Interviewer: The target is a sensory transduction regulator from Mycolicibacterium neoaurum.

Target sequence: MNLQERLAAVVEALLPATREEDGALTVHHDGTFASLRVVSVGEGLDMVSLNQILVWDQPLDDALRGIVAGHTRNTLLGTVSLIEKDESADVLLRYNFPASGLTDEALSTLIMMVLATGADVRRTLVA

Starting minibinder: RNLFAKLGLTAEQVRRLFFRAWRKVRGFPFPRKPKSKEYLAEFLSEMGDAAKGMSEEEKEELFRELKRLFNQ

Backbone model:
Amino acid sequence: MNLQERLAAVVEALLPATREEDGALTVHHDGTFASLRVVSVGEGLDMVSLNQILVWDQPLDDALRGIVAGHTRNTLLGTVSLIEKDESADVLLRYNFPASGLTDEALSTLIMMVLATGADVRRTLVA
Amino acid sequence: RNLFAKLGLTAEQVRRLFFRAWRKVRGFPFPRKPKSKEYLAEFLSEMGDAAKGMSEEEKEELFRELKRLFNQ
């Protein structure tokens, strides 16, 4: 079973998921949404790309930049960053990892830990 | 909120439609610098016929309520 099929099976066993027409999986967790997609970067080296939106279209000021910079430094699983627009930004967590050699159990555990991390960060942003 | 409820949409349905729009505009997995108008246009596209005939004032209200619902 290829990584795409394994990822879909693992994610669907964890939480409700939608298979998108372009092959990505969409999940909803604790107020956040995430998109997971397999990206092949070479023979035997398939990556999972996880992007989780935490808050949307927030005023972009020094306070937001500072809060996000703290999360960027302190978050172990994933990189929290701003997606800047004119005078606003979205905040997302991104985690890209090689997954060809992971067991289904390891893949399941890692994905849930990352999603929970993003949900924790979101709670600090909406508090 | 009244606008979405008038269209028969729950908060969860609205958030799902927004995420589909956000994903398309953002350019997953290759990020690009989006503009707020692109999100609104794509969100209205995801709503389909429910968005037909909205005035500019209604679209602005919809955009404000979308931000409120997603960030709460």
């Amino acid at each position: 079973m290829n990584l795409q099929e394994r990822l879909a099976a693992v994610v669907e066993a964890l939480l409700p998921a939608t298979r998108e027409e372009d092959g990505a999986l969409t999940v909803h967790h604790d107020g956040t949404f995430a998109s997971l997609r397999v990206v092949s970067v070479g023979e035997g080296l398939d990556m999972v790309s996880l992007n989780q939106i935490l808050v949307w279209d927030q005023p972009l000021d020094d306070a937001l930049r500072g809060i996000v910079a703290g999360h960027t430094r302190n978050t172990l699983l994933g990189t929290v960053s701003l997606i800047e627009k004119d005078e606003s930004a979205d905040v997302l967590l991104r985690y890209n990892f090689p997954a060809s050699g992971l067991t289904d159990e390891a893949l399941s555990t890692l994905i849930m830990m990352v999603l929970a991390t993003g949900a924790d960060v979101r709670r600090t942003l909406v508090a | 909120r009244n606008l979405f409820a008038k269209l028969g949409l729950t908060a969860e349905q609205v958030r799902r439609l927004f995420f589909r729009a956000w994903r398309k505009v953002r350019g997953f997995p290759f990020p690009r610098k989006p503009k707020s108008k692109e999100y609104l246009a794509e969100f209205l596209s995801e709503m389909g016929d429910a968005a037909k005939g909205m005035s500019e004032e209604e679209k602005e209200e919809l955009f404000r309520e979308l931000k409120r619902l997603f960030n709460q």

Every structure and every change in binding discussed here is computed rather than measured. What happens with R23Q in the binder?

Designer: It is predicted to bind worse. R23, on the binder's second helix, forms a salt bridge with target D22 and rests against E20 and S35. Glutamine lacks the charge to pair with that acidic patch, which is a plausible cause, though the variant cannot be placed reliably on the target.

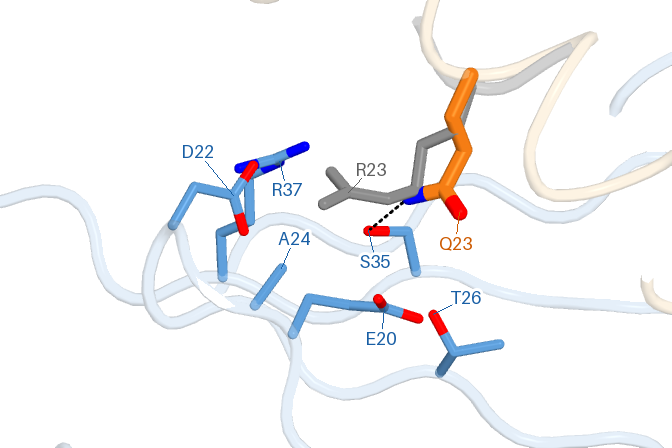
R23Q near target E20, D22 and S35, with the old side chain gray, the new one orange and target residues blue. In every panel, a dashed line is a polar contact in that particular model; some don't hold up in repeat predictions, and the text doesn't count them.

Interviewer: What about R26K together with F28N?

Designer: The pair underperforms in silico. Binder R26 hydrogen-bonds to target N51 and touches L92, while F28, in the following loop, lies against target S35, R37 and N51. Losing either arginine's reach or the aromatic ring could matter, but the binding geometry is uncertain and the swaps cannot be separated.

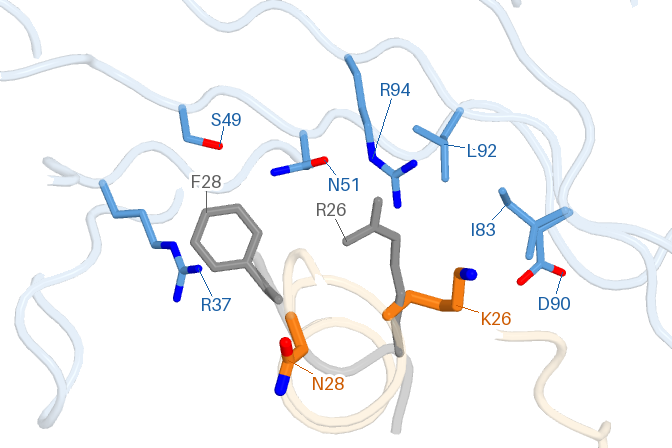
R26K and F28N beside target R37, N51, L92 and R94.

Interviewer: And F70W?

Designer: That swap is predicted to weaken binding. F70, on the binder's fourth helix, sits against target I53, V55 and W56, and its backbone hydrogen-bonds to R122. Tryptophan may be too bulky here, although there is no dependable structure to confirm it.

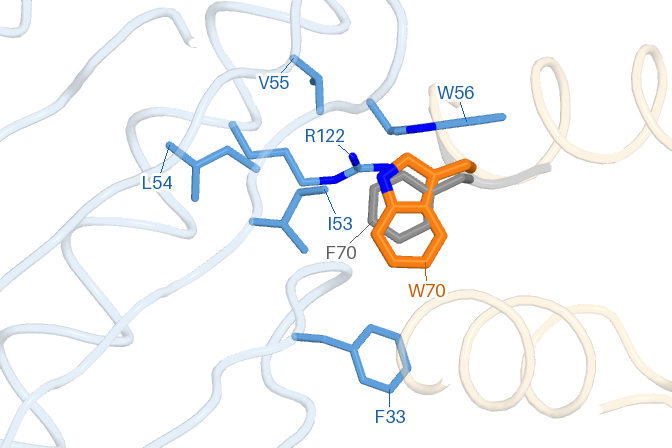
F70W among target I53, V55, W56 and R122.

Interviewer: How does E12D fare?

Designer: It is predicted to be neutral, so the parent sequence stays. Binder E12, on the second helix, only grazes target H28 and F33, and aspartate keeps the charge while still brushing H28. Binder R23 loses its contact with target S35, and binder N71 its hydrogen bond to target Q58, at no evident cost.

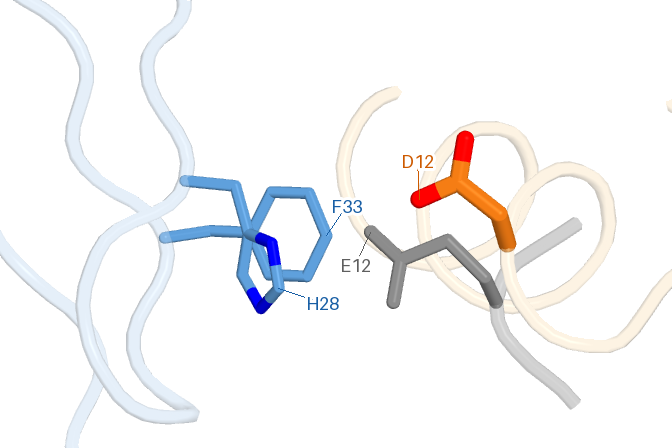
E12D next to target H28 and F33.

Interviewer: What does R23N do?

Designer: It comes out behind in the prediction, with no trustworthy placement on the target. Asparagine is uncharged and shorter than glutamine, so it too cannot replace the salt bridge to target D22.

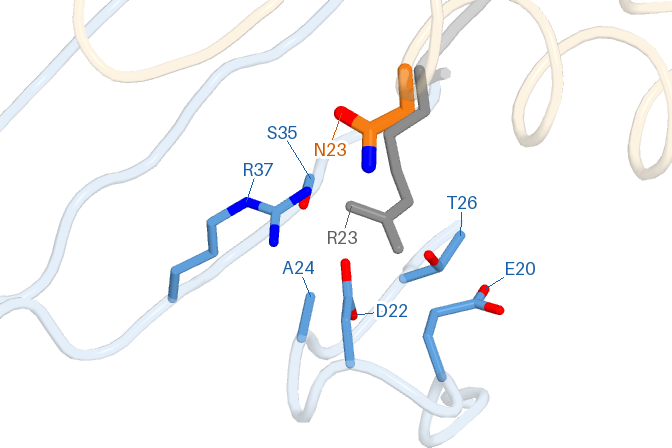
R23N near target E20, D22 and S35.

Interviewer: Suppose F28Y is combined with K67E.

Designer: The combination is predicted to be deleterious. Binder K67, on the fourth helix, lies along target W56 and forms a salt bridge with D57, so glutamate would put like charges together. Tyrosine adds a hydroxyl to the ring that meets target S35, R37 and N51. The complex is too uncertain to show which matters.

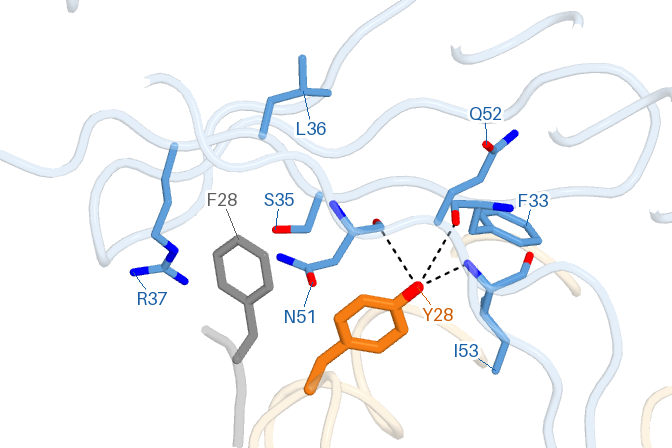
F28Y beside target S35, R37 and N51.

Interviewer: And F28W with K67E?

Designer: This variant is also predicted to bind worse, again without a clear binding geometry. The shared charge reversal opposite target D57 is a reasonable suspect, but the larger ring at binder position 28 could contribute as well.

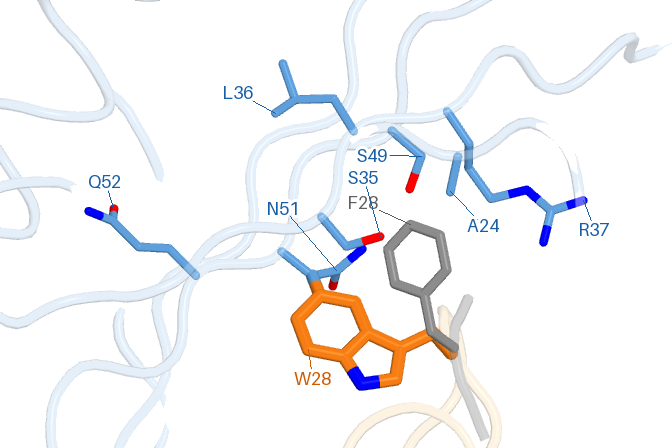
F28W beside target S35, R37 and N51.

Interviewer: What comes of F19Y?

Designer: It underperforms in silico. From the binder's second helix, F19 nestles among target T26, F33, A34, S35 and I53. Such a surrounded site may offer a hydroxyl neither room nor a partner, though the tyrosine's position is unresolved.

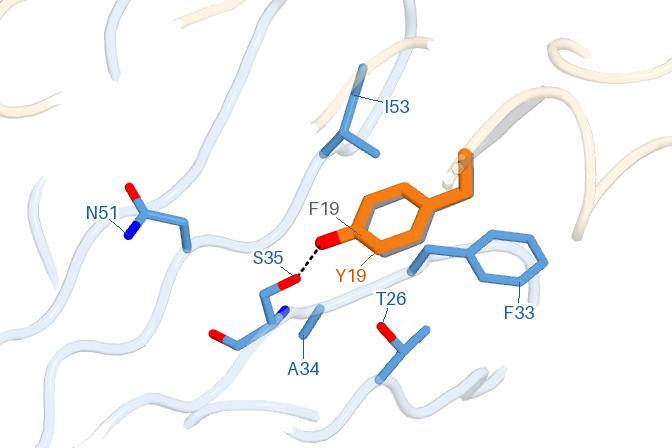
F19Y among target T26, F33, A34, S35 and I53.

Interviewer: How about A5E with Y39F?

Designer: This variant is predicted to bind better and becomes the parent sequence. Binder Y39, on the third helix, touches target W56 and K85 and hydrogen-bonds to D90, whereas phenylalanine keeps only W56. Position 5, on the first helix, has no steady target contact before or after.

Elsewhere, binder F28 trades target S35 and N51 for V39, binder P31 and F63 gain target I83 and D57 respectively, and binder R16 leaves target F33. The interface may be settling differently, but this variant alone cannot credit either swap.

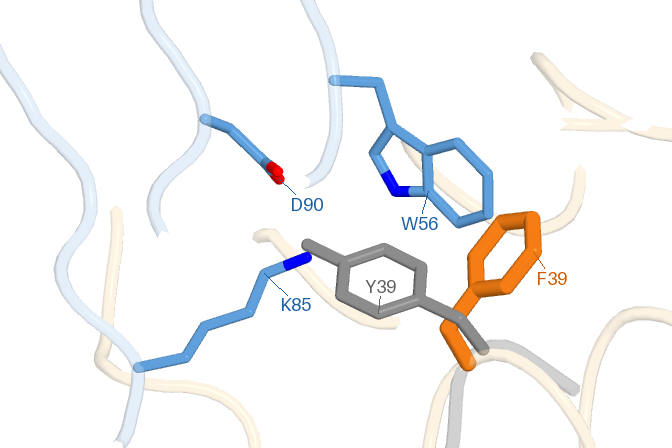
Y39F with target W56, K85 and D90.

Interviewer: What do R15K and F30V do together?

Designer: They come out ahead in the prediction, and both are carried forward. At position 15, on the binder's second helix, lysine leans on target F33 as arginine does. Loop position 30 only skims target R94 with either side chain. The backbone of neighbouring binder P29 regains a hydrogen bond to R94, which may help, but the swapped residues' own contacts do not explain the gain.

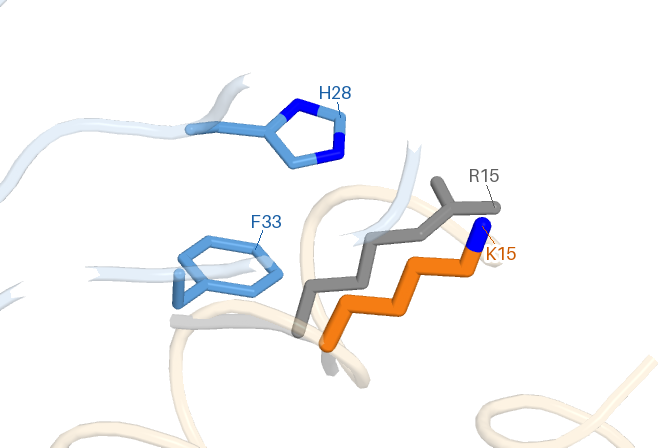
R15K next to target H28 and F33.

Interviewer: And R23K with R26Q?

Designer: They are predicted to weaken binding greatly. In the parent sequence, R23 pairs with target D22, touches E20 and hydrogen-bonds to S35, while binder R26 hydrogen-bonds to target N51 and touches I83. Lysine keeps the charge at 23, so arginine's length and branched tip may matter too. That is tentative, since R26Q comes with it and the variant has no reliable placement.

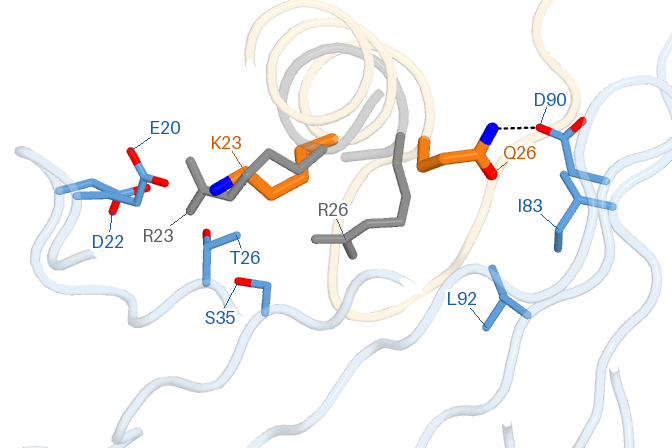
R23K and R26Q near target E20, D22, S35 and I83.

Interviewer: What is the effect of W22F?

Designer: It is predicted to be strongly deleterious. W22, on the binder's second helix, covers target I53 and L92 and donates a hydrogen bond to D90. Phenylalanine is smaller and has no ring nitrogen to make that bond. Either loss could count, as the new arrangement is uncertain.

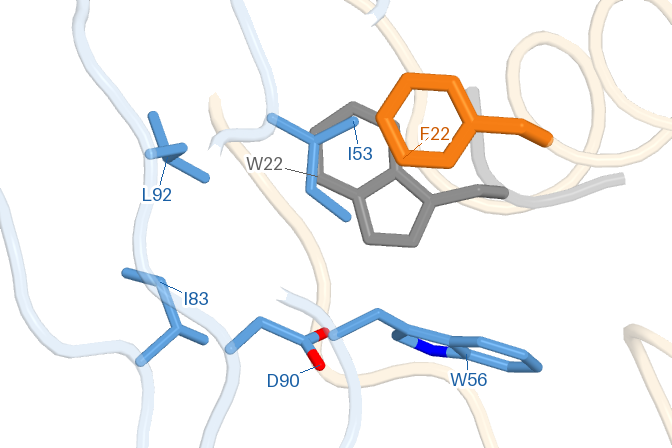
W22F among target I53, D90 and L92.

Interviewer: What about R26M?

Designer: It is predicted to strengthen binding and joins the parent sequence. Methionine gives up the hydrogen bond to target N51 but stays against I83. Binder F28 shifts from target R37 and V39 to N51 and L92, binder P29 gains target V39, and binder P34 loses target K85. A flexible, nonpolar chain plausibly suits the surface around I83. The earlier lysine and glutamine both have polar tips, though each comes with another swap.

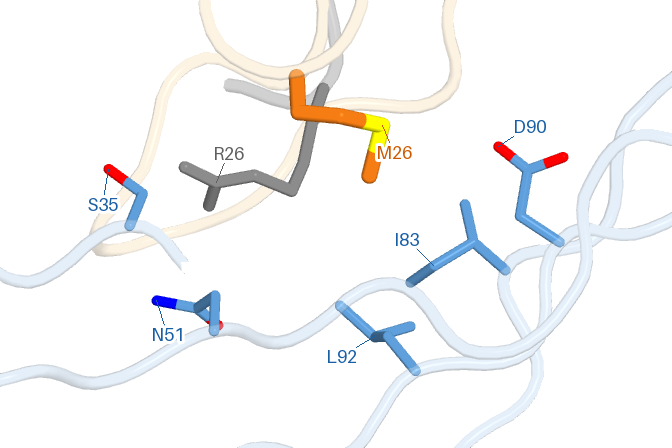
R26M beside target N51, I83 and L92.

Interviewer: And F39Y?

Designer: The variant comes out behind in the prediction, so F39 stays. Tyrosine keeps target W56 and restores both the K85 contact and the hydrogen bond to D90, so the contacts do not explain the result. Perhaps that bond fails to repay the cost of taking the hydroxyl out of water. This reversal isolates position 39 and supports a role for Y39F in the earlier gain.

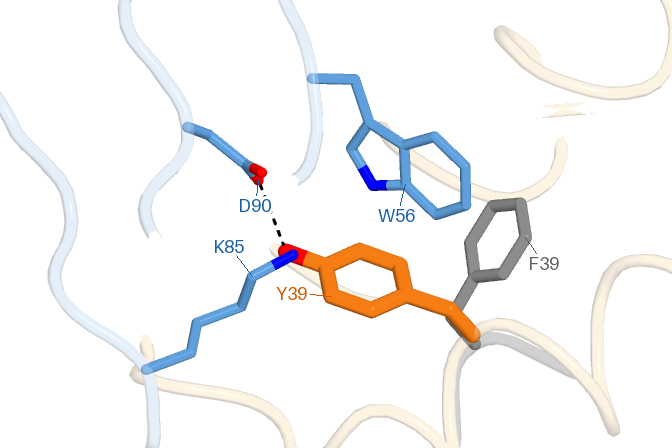
F39Y with target W56, K85 and D90.

Interviewer: How do R16Y and F70W fare?

Designer: They underperform badly in silico. On the binder's second helix, R16 hardly reaches target F33, while tyrosine meets T18, T26 and F33 and hydrogen-bonds to T18. Binder W70 keeps target F33, I53 and the backbone bond to R122, but loses L54, V55 and W56. Since F70W is also unfavourable alone, it is the likelier cause, and the effect of R16Y remains unknown.

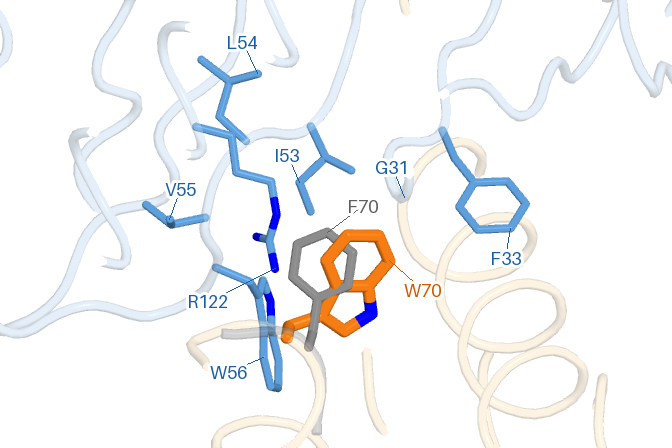
F70W among target F33, I53, L54, V55, W56 and R122.

Interviewer: What does F70L do?

Designer: It is predicted to be beneficial and is kept. Leucine retains target W56 and the backbone bond to R122, while letting go of F33, I53, L54 and V55. With leucine ahead of phenylalanine and tryptophan behind it, a smaller hydrophobic side chain seems to fit more easily, even though it touches less.

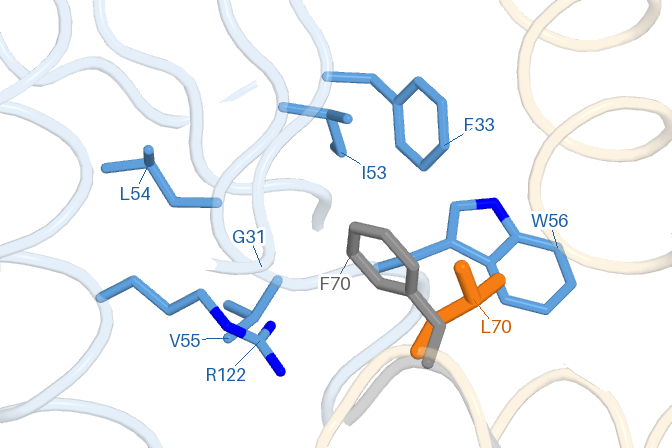
F70L among target F33, I53, V55, W56 and R122.

Interviewer: And E12S with F63I?

Designer: This variant is predicted to bind much worse. F63, on the binder's fourth helix, lies against target W56 and D57, but isoleucine makes no lasting contact. Binder F39 and L66 also come away from W56, and binder P31 from target I83. Serine at 12 loses only a glancing touch on target H28, so disrupted packing around W56 is the more plausible explanation, though it is not isolated.

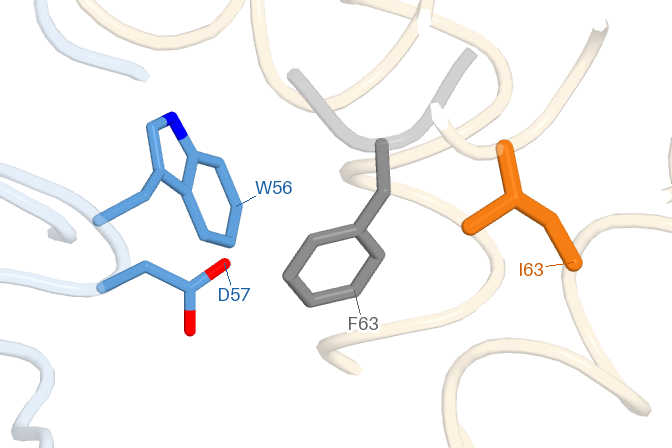
F63I next to target W56 and D57.

Interviewer: What happens with R32W and K67L?

Designer: They come out far behind in the prediction, with no credible geometry for the complex. Binder R32, in the loop, just brushes target I83, whereas binder K67 lies on target W56 and pairs with D57. Leucine cannot form that salt bridge, which echoes the K67E variants, but a bulky tryptophan could also disturb the loop.

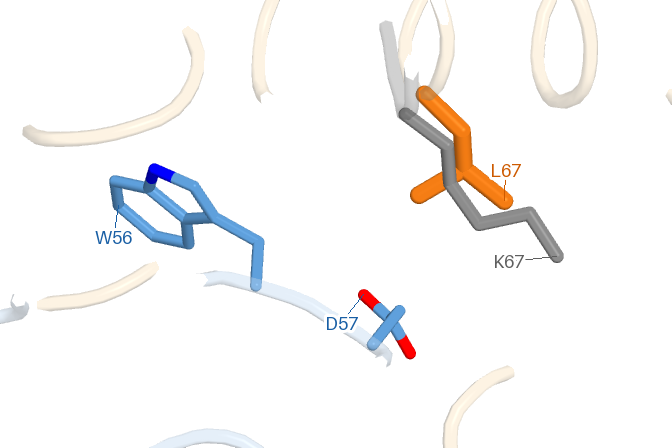
K67L next to target W56 and D57.

Interviewer: How about N71K?

Designer: It is predicted to weaken binding. N71, near the binder's C-terminus, touches target V55 and Q58 and hydrogen-bonds to the backbone of W56. Lysine merely grazes W56, D57 and Q58. Binder F19 gains target W56, but binder F39 and F63 lose it, and binder P31 loses target I83. The short amide may help hold this end in register.

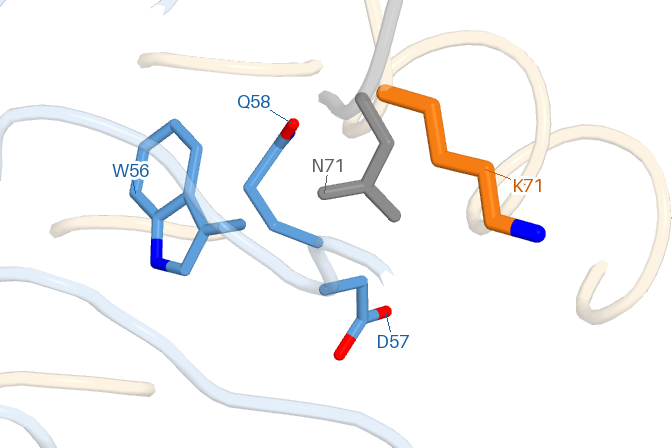
N71K near target W56, D57 and Q58, with the old binder laid onto the new pose.

Interviewer: Which design is best overall?

Designer: The one carrying A5E, R15K, R26M, F30V, Y39F and F70L. It is predicted to bind far better than the starting design, and its interface is modelled with confidence.

Its sequence: RNLFEKLGLTAEQVKRLFFRAWRKVMGFPVPRKPKSKEFLAEFLSEMGDAAKGMSEEEKEELFRELKRLLNQ

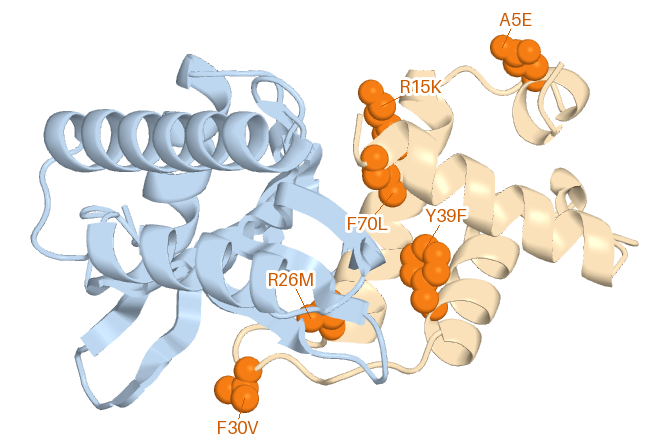
The final complex, with the target pale blue, the binder pale orange and side chains that differ from the start as orange spheres.

Interviewer: What does this target want from a binder?

Designer: The predictions favor hydrophobic packing across the target's strands, with a few well-placed polar bonds. On the binder's second helix, they favor phenylalanine at 19 against target F33 and I53, tryptophan at 22 reaching target L92 and D90, arginine at 23 paired with target D22, and methionine at 26 on target I83. In the binder's loop, F28 is best retained, although its replacements all come with other swaps.

Target W56 is the other focus, surrounded by binder F18, F39, F63, L66, K67 and L70. Here the predictions favor a ring without a hydroxyl at 39, leucine over an aromatic at 70, and asparagine at 71 for its bond to the target backbone. Paired swaps also suggest keeping phenylalanine at 63 and a positive charge at 67, opposite target D57.

They argue against adding hydroxyls at binder positions 19 and 39, shrinking W22, neutralizing R23 or enlarging position 70. Extra contacts alone are a poor guide, since the favored residues at 26, 39 and 70 each give some up.